# A nanobody against a DUF4476 protein, mutation by mutation

Let's begin with a glutamine. It sits on a helix of our target, a DUF4476 domain-containing protein from Hymenobacter sp. CRA2, offering a polar amide near a patch of leucine and alanine. Every structure and binding effect I describe is computed, and none has been measured.

Here is the target: MRARSFDDQKVVLAKQALAETDINSEDLRRLLSGIDFDRGRLELAKFAYAHVADRHNFYRVYDVFTFDASVREMQQYIEQNRGA

And here is the starting nanobody: EVQLLESGGGLVQPGGSLRLSCAASGRTSSIRVMGWFRQAPGKGREFVATISWRSGGTYYGDSVKGRFTISRDNSKNTAYLQMNSLRAEDTAVYYCAAIVLFSADSPGGGSSLYWGQGTQVTVSS

Predicted complex (target, then binder):
């Protein structure tokens, strides 16, 4: 699917950038807003979680997701990776 | 914010060479990665190459490895894509991209993915 492929390339680029620096929750939210579909947003958000400096503000990210199921999936990921 | 200005596209014969440039302006100190993607008619956007801005580490798509070289000039805030041994299948619109990440301490925030407008490369006899 063309749209999914385009998100995949954005996610690759963003992951390479995050390997070099931490990010705050608000800036992660802005970065995720550039991804078109929740599948890509979830992939990037899960990867980025270890790089978020202010995790207590992470709830601010949830507004980028189109579907409530995506929010629940991210919350489950955080619970399974507590302390990461 | 960051603006990307692409140049260097054009018409070239198979086996020829072309050099693309992508000049960044604005809050360029927060650029972390720059790169190139391409889109041929009727196809999805394909990864071409990236360069890590601070370290200079480079990554290439399999279809261009050995033929294309990405580089940067930090003094000009510009990334370059040297394209050698060009083939018909390299015909595409080439897009520059940048990832900007601001730390928690940066006023104004603005981490984002930025795209250039695209430049046409046509490889034809």
């Amino acid at each position: 699917m063309r749209a999914r492929s385009f998100d995949d390339q954005k996610v690759v680029l963003a992951k390479q950038a995050l390997a070099e620096t931490d990010i705050n929750s608000e800036d992660l939210r802005r970065l995720l807003s550039g991804i078109d579909f929740d599948r890509g947003r979830l992939e990037l958000a899960k990867f980025a979680y270890a790089h978020v400096a202010d995790r207590h503000n992470f709830y601010r990210v949830y507004d980028v997701f189109t579907f409530d199921a995506s929010v629940r999936e991210m919350q489950q990921y955080i619970e399974q990776n507590r302390g990461a | 914010e960051v603006q990307l200005l692409e140049s260097g596209g054009g018409l070239v014969q198979p086996g020829g060479s072309l050099r693309l440039s992508c000049a960044a302006s604005g809050r360029t100190s927060s650029i972390r990665v720059m790169g190139w993607f391409r889109q041929a008619p009727g196809k999805g956007r394909e990864f071409v190459a990236t360069i890590s801005w601070r370290s200079g580490g480079t990554y290439y798509g399999d279809s261009v490895k050995g033929r294309f070289t990405i580089s940067r000039d930090n003094s000009k805030n510009t990334a370059y894509l040297q394209m050698n041994s060009l083939r018909a299948e390299d015909t595409a619109v080439y897009y520059c991209a940048a990832i900007v990440l601001f730390s928690a301490d940066s006023p104004g925030g603005g981490s984002s993915l930025y795209w250039g407008q695209g430049t046409q490369v046509t490889v034809s006899s």

Numbering runs sequentially along each chain, without an antibody scheme. Our glutamine is the target's Q16, and the nanobody's CDR2 hydrogen-bonds to it and to E20. CDR3 covers the target's L13, A14 and A17, while the framework lies against its F6 and Q9. In each round, a script mutates the best nanobody so far, which I'll call the template.

## Round 1: L101R

In CDR3, L101 rests against the target's A17, L18 and T21. Should arginine take its place, the target is predicted to be held more weakly. No reliable pose emerges, perhaps because a charge is costly on this largely nonpolar patch. The template stays.

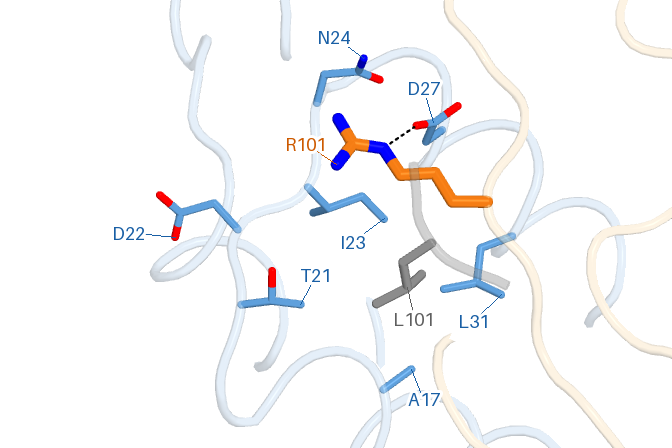
L101R near target A17, T21 and L31, with the old side chain gray, the new one orange and target residues blue. Only one of the repeated predictions is pictured each time, with dashes for its possible hydrogen bonds; only those that persist from model to model count as bonds in the text.

## Round 2: L101P and F102N

Now the same leucine becomes proline, and its neighbor F102, which only grazes the target's D22 and D27, becomes asparagine. There is reason to expect that this pair makes binding weaker. The pose is again uncertain. Proline constrains the loop and both mutations remove nonpolar surface, but we can't separate their effects.

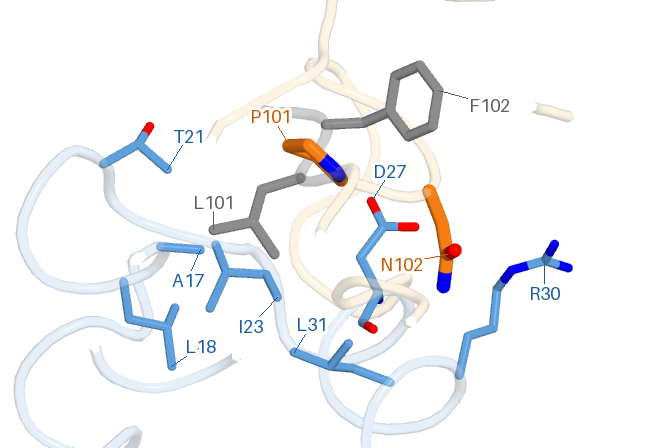
L101P and F102N laid onto the earlier design's pose, near target A17, L18, T21 and D27.

## Round 3: L101W and S112W

Tryptophan replaces both L101 and another CDR3 residue, S112, which brushes the target's L31. Relative to the template, the pair is predicted to be roughly neutral for binding.

W101 meets the target's A17, L18, I23 and L31. W112 lies against its K10, A14, L31 and I35 and hydrogen-bonds to the L31 backbone. These added contacts don't explain the flat result, and we keep the template.

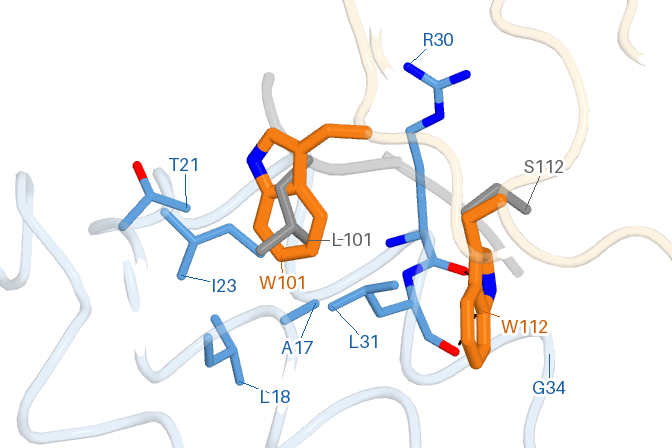
L101W and S112W among target A17, L18, I23 and L31.

## Round 4: I99F

I99, in CDR3, sits on the target's L13, A14 and A17. With phenylalanine here, the nanobody is expected to bind much more tightly.

The ring keeps those partners and reaches the target's L31, while framework F47 picks up target V12. Alanines leave room on a helix surface, and the larger ring probably fills that nonpolar hollow better. I99F enters the template.

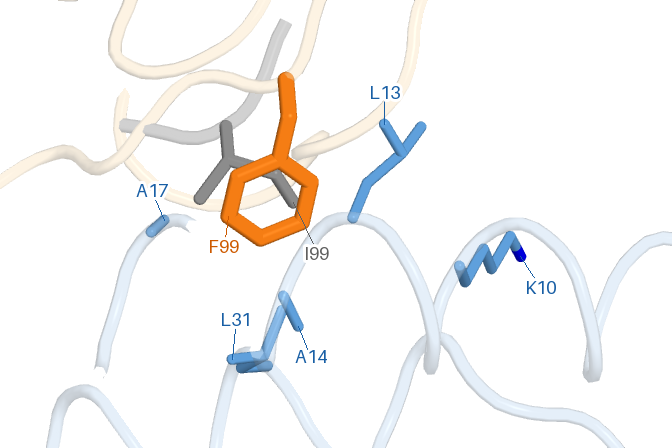
I99F beside target L13, A14, A17 and L31.

## Round 5: T50H

Back to our glutamine: T50, in CDR2, lies against the target's Q16 and hydrogen-bonds to it. With histidine there, the modelled complex seems far more loosely bound, and no dependable pose is found. Histidine can hydrogen-bond too, but its ring may be too bulky for the space threonine occupies.

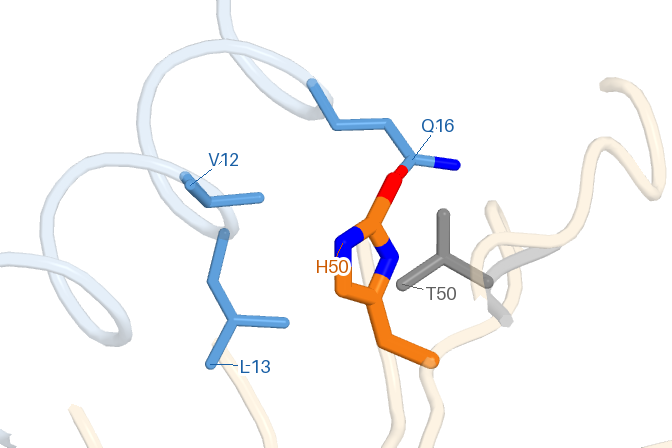
T50H near target V12, L13 and Q16.

## Round 6: R54Y

R54, also in CDR2, donates a hydrogen bond to the backbone of the target's E20. Should we adopt tyrosine, the prediction is a weaker hold on the target. Y54 finds no lasting partner. Arginine's flexible reach, and perhaps its charge near an acidic residue, seem to suit this spot, so it stays.

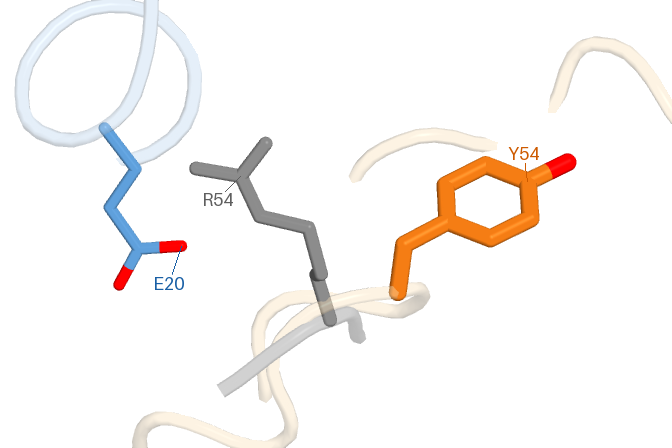
R54Y beside target E20.

## Round 7: S52A

The CDR2 serine S52 hydrogen-bonds to the target's E20. We have reason to expect that alanine here weakens binding.

A52 still touches E20 but has no hydroxyl to offer, which is the likely cost. Farther away, framework R45 and W115 lose the target's F6, and R45 trades its backbone hydrogen bond with target Q9 for simple packing.

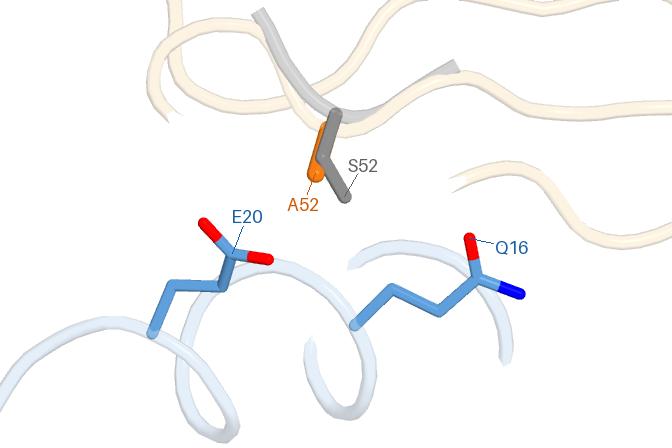
S52A near target Q16 and E20.

## Round 8: R32M and F99L

R32, in CDR1, just skims the target's A17, while F99 covers its L13, A14, A17 and L31. Methionine and leucine in their places are likely detrimental to binding, compared with the template.

The pose shifts. M32 meets target L31, and L99 gains target K10 but loses A17. The nanobody's R54 forms a salt bridge with target D27, while contacts with the target's F6, Q9 and Q16 are lost. Giving up the ring may be the cost, though either mutation could contribute.

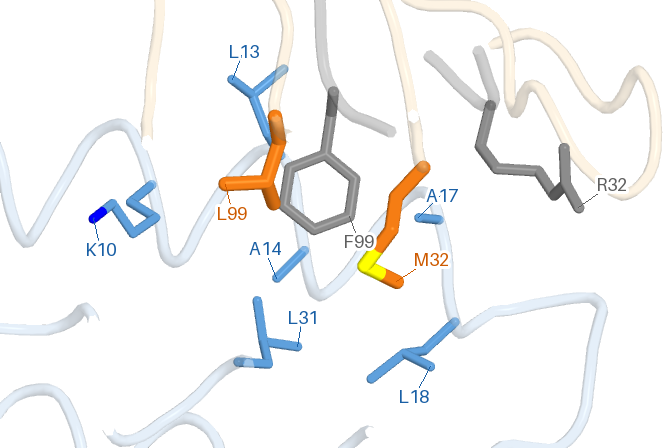
F99L and R32M near target K10, L13, A14, A17 and L31.

## Round 9: R54T and F102D

Threonine replaces R54, the partner of the target's E20 backbone, and aspartate replaces F102, at the fringe of target D27. With these mutations, the nanobody is expected to bind less tightly.

T54 makes no stable contact, and D102 remains marginal. The lost hydrogen bond echoes round 6, and two nearby acids may repel, but neither effect is isolated here.

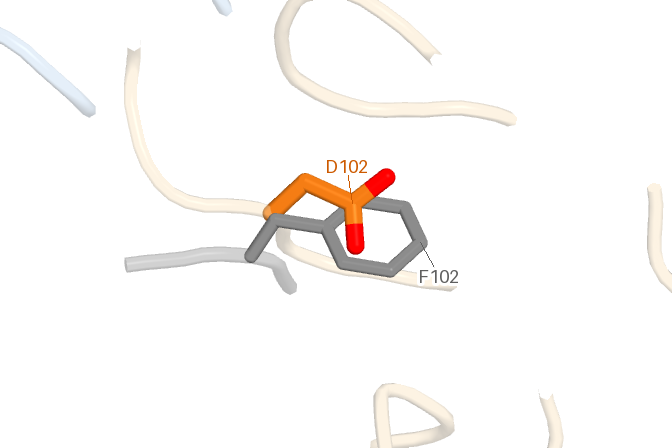
F102D, with no target residue close enough to be drawn.

## Round 10: T50H and R54N

Both mutations fall in CDR2, where T50 bonds to the target's Q16 and R54 to its E20 backbone. With the pair, the computed complex looks much more loosely bound, and its pose can't be trusted. T50H did this alone in round 5, so we learn little about asparagine.

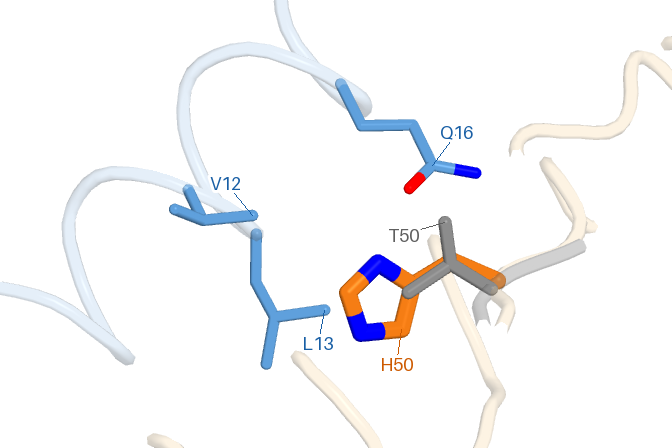
T50H with target V12, L13 and Q16.

## Round 11: F99R

We return to F99, on the target's L13, A14, A17 and L31. Should it become arginine, the target is predicted to be held far more weakly. There is no convincing pose to inspect. Presumably this hollow gives a buried charge nothing to pair with.

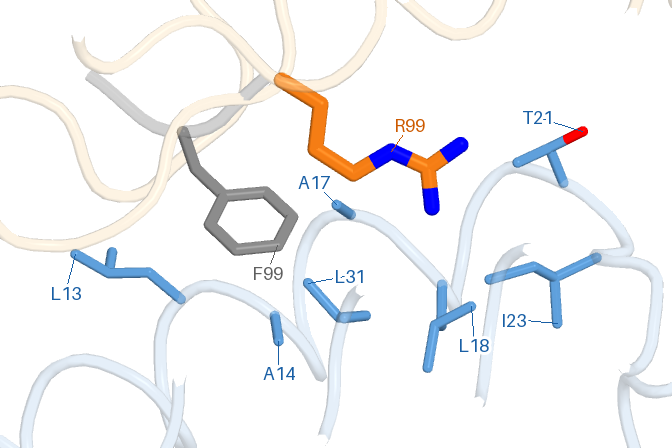
F99R among target L13, A14, A17 and L31.

## Round 12: G57N and Y59F

In CDR2, G57 has no regular partner, and Y59 leans on the target's Q16. There is reason to expect that asparagine and phenylalanine, respectively, make binding stronger.

N57 hydrogen-bonds to target E20, F59 keeps the packing on Q16, and the nanobody's S52 gains a hydrogen bond to that glutamine. A fuller polar network is a plausible explanation, though we can't divide the credit. Both mutations join the template.

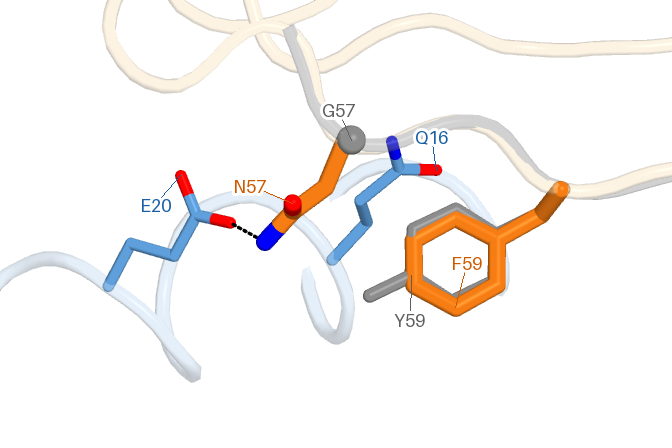
G57N and Y59F beside target Q16 and E20.

## Round 13: S55L and A104G

S55, in CDR2, hydrogen-bonds to the target's E20, while A104, in CDR3, has no consistent contact. Changing them to leucine and glycine is predicted to be detrimental to binding.

L55 merely rests against E20, and G104 hardly reaches the target's D27 and R30. The nanobody's S52 also loses its bond to Q16. Removing a hydroxyl beside the glutamate recalls round 7, although glycine's flexibility could matter too.

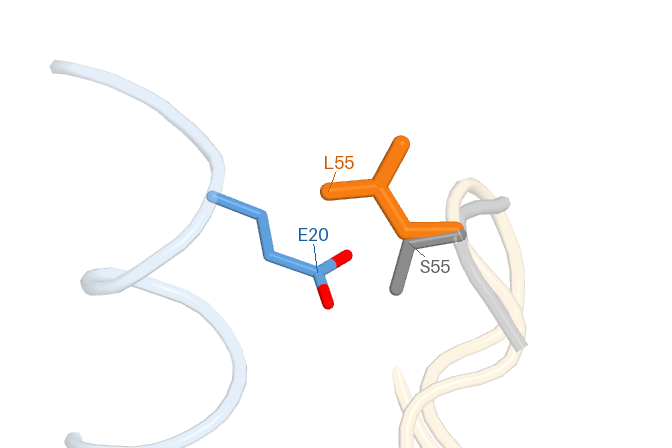
S55L next to target E20.

## Round 14: L101R

In the current template, L101 only lightly touches the target's T21. With arginine there, the nanobody is expected to bind much less tightly, and no credible pose appears. So faint a contact doesn't explain so large a loss. As in round 1, a charge may be unwelcome near the nonpolar patch.

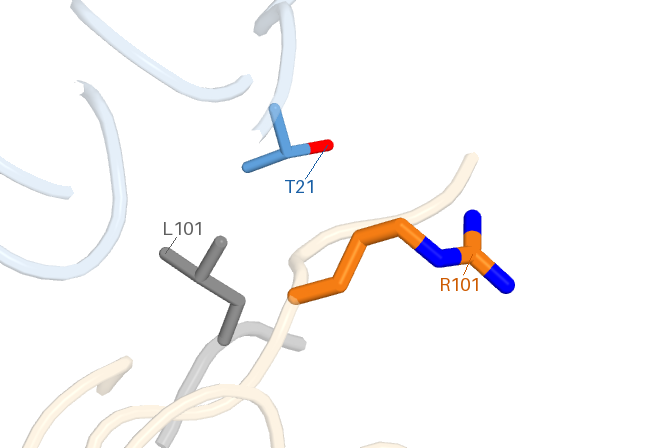
L101R beside target T21.

## Round 15: L113W

L113, in CDR3, lies against the target's K10. With tryptophan in its place, the modelled complex seems more tightly bound.

W113 spreads across the target's K10, L13, L31, G34 and I35 and hydrogen-bonds to the K10 backbone. An indole offers both a broad nonpolar face and an NH donor, which probably suits this surface. L113W enters the template.

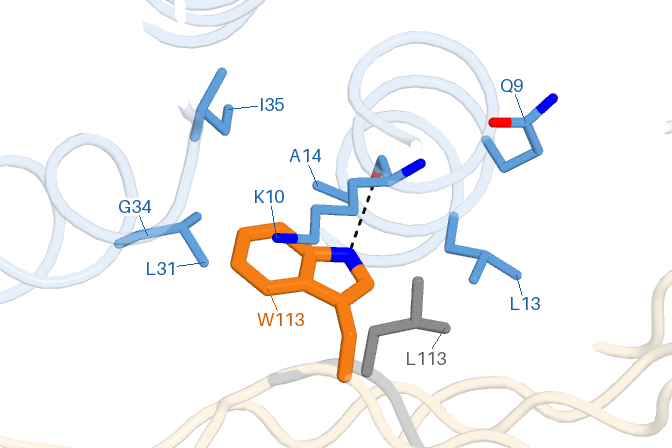
L113W among target K10, L13, L31, G34 and I35.

## Round 16: S103Q

S103, in CDR3, lies at the edge of the target's D27 and R30. Should glutamine replace it, the target is predicted to be held about equally tightly. Q103 is just as peripheral, which probably explains the indifference. We keep the serine.

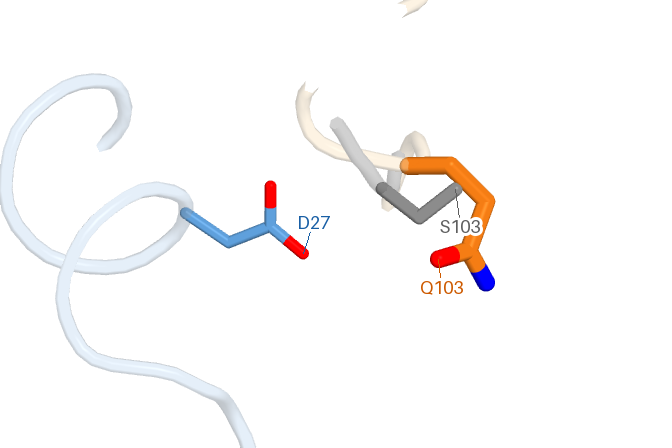
S103Q near target D27.

## The design with G57N, Y59F, I99F and L113W

The best design overall comes from round 15 and carries these four mutations. It has a confidently modelled interface and is predicted to bind far more tightly than the starting nanobody.

Here is its sequence: EVQLLESGGGLVQPGGSLRLSCAASGRTSSIRVMGWFRQAPGKGREFVATISWRSGNTFYGDSVKGRFTISRDNSKNTAYLQMNSLRAEDTAVYYCAAFVLFSADSPGGGSSWYWGQGTQVTVSS

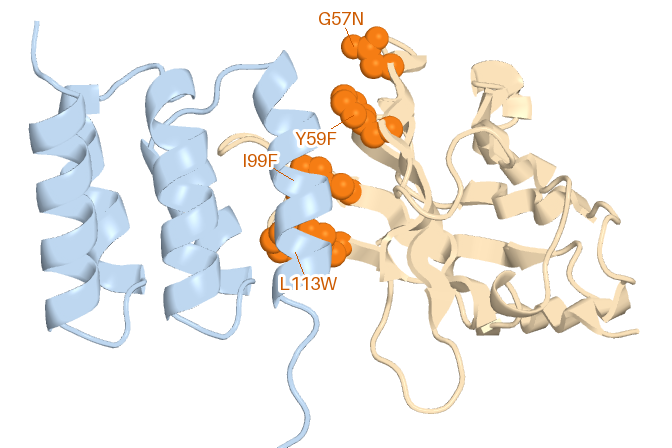
The whole final complex, with the target pale blue, the nanobody pale orange and the side chains that differ from the start as orange spheres.

So what does this target want? On its nonpolar patch around L13, A14, A17 and L31, the predictions favor large aromatics from CDR3: phenylalanine at 99, and tryptophan at 113 reaching toward the target's K10 and I35. They favor keeping 101 hydrophobic and avoiding arginine at either 99 or 101. Bulk alone is no guarantee, since tryptophans at 101 and 112 together bring no predicted gain.

Around the target's Q16 and E20, the predictions favor compact hydrogen-bonding side chains in CDR2: T50, S52, S55 and N57, with an aromatic ring at 59 and arginine retained at 54. They disfavor histidine at 50 and the loss of donors to E20. Framework F37, R45, F47 and W115 complete the modelled interface against the target's F6, Q9, V12 and L13, though no round mutates them.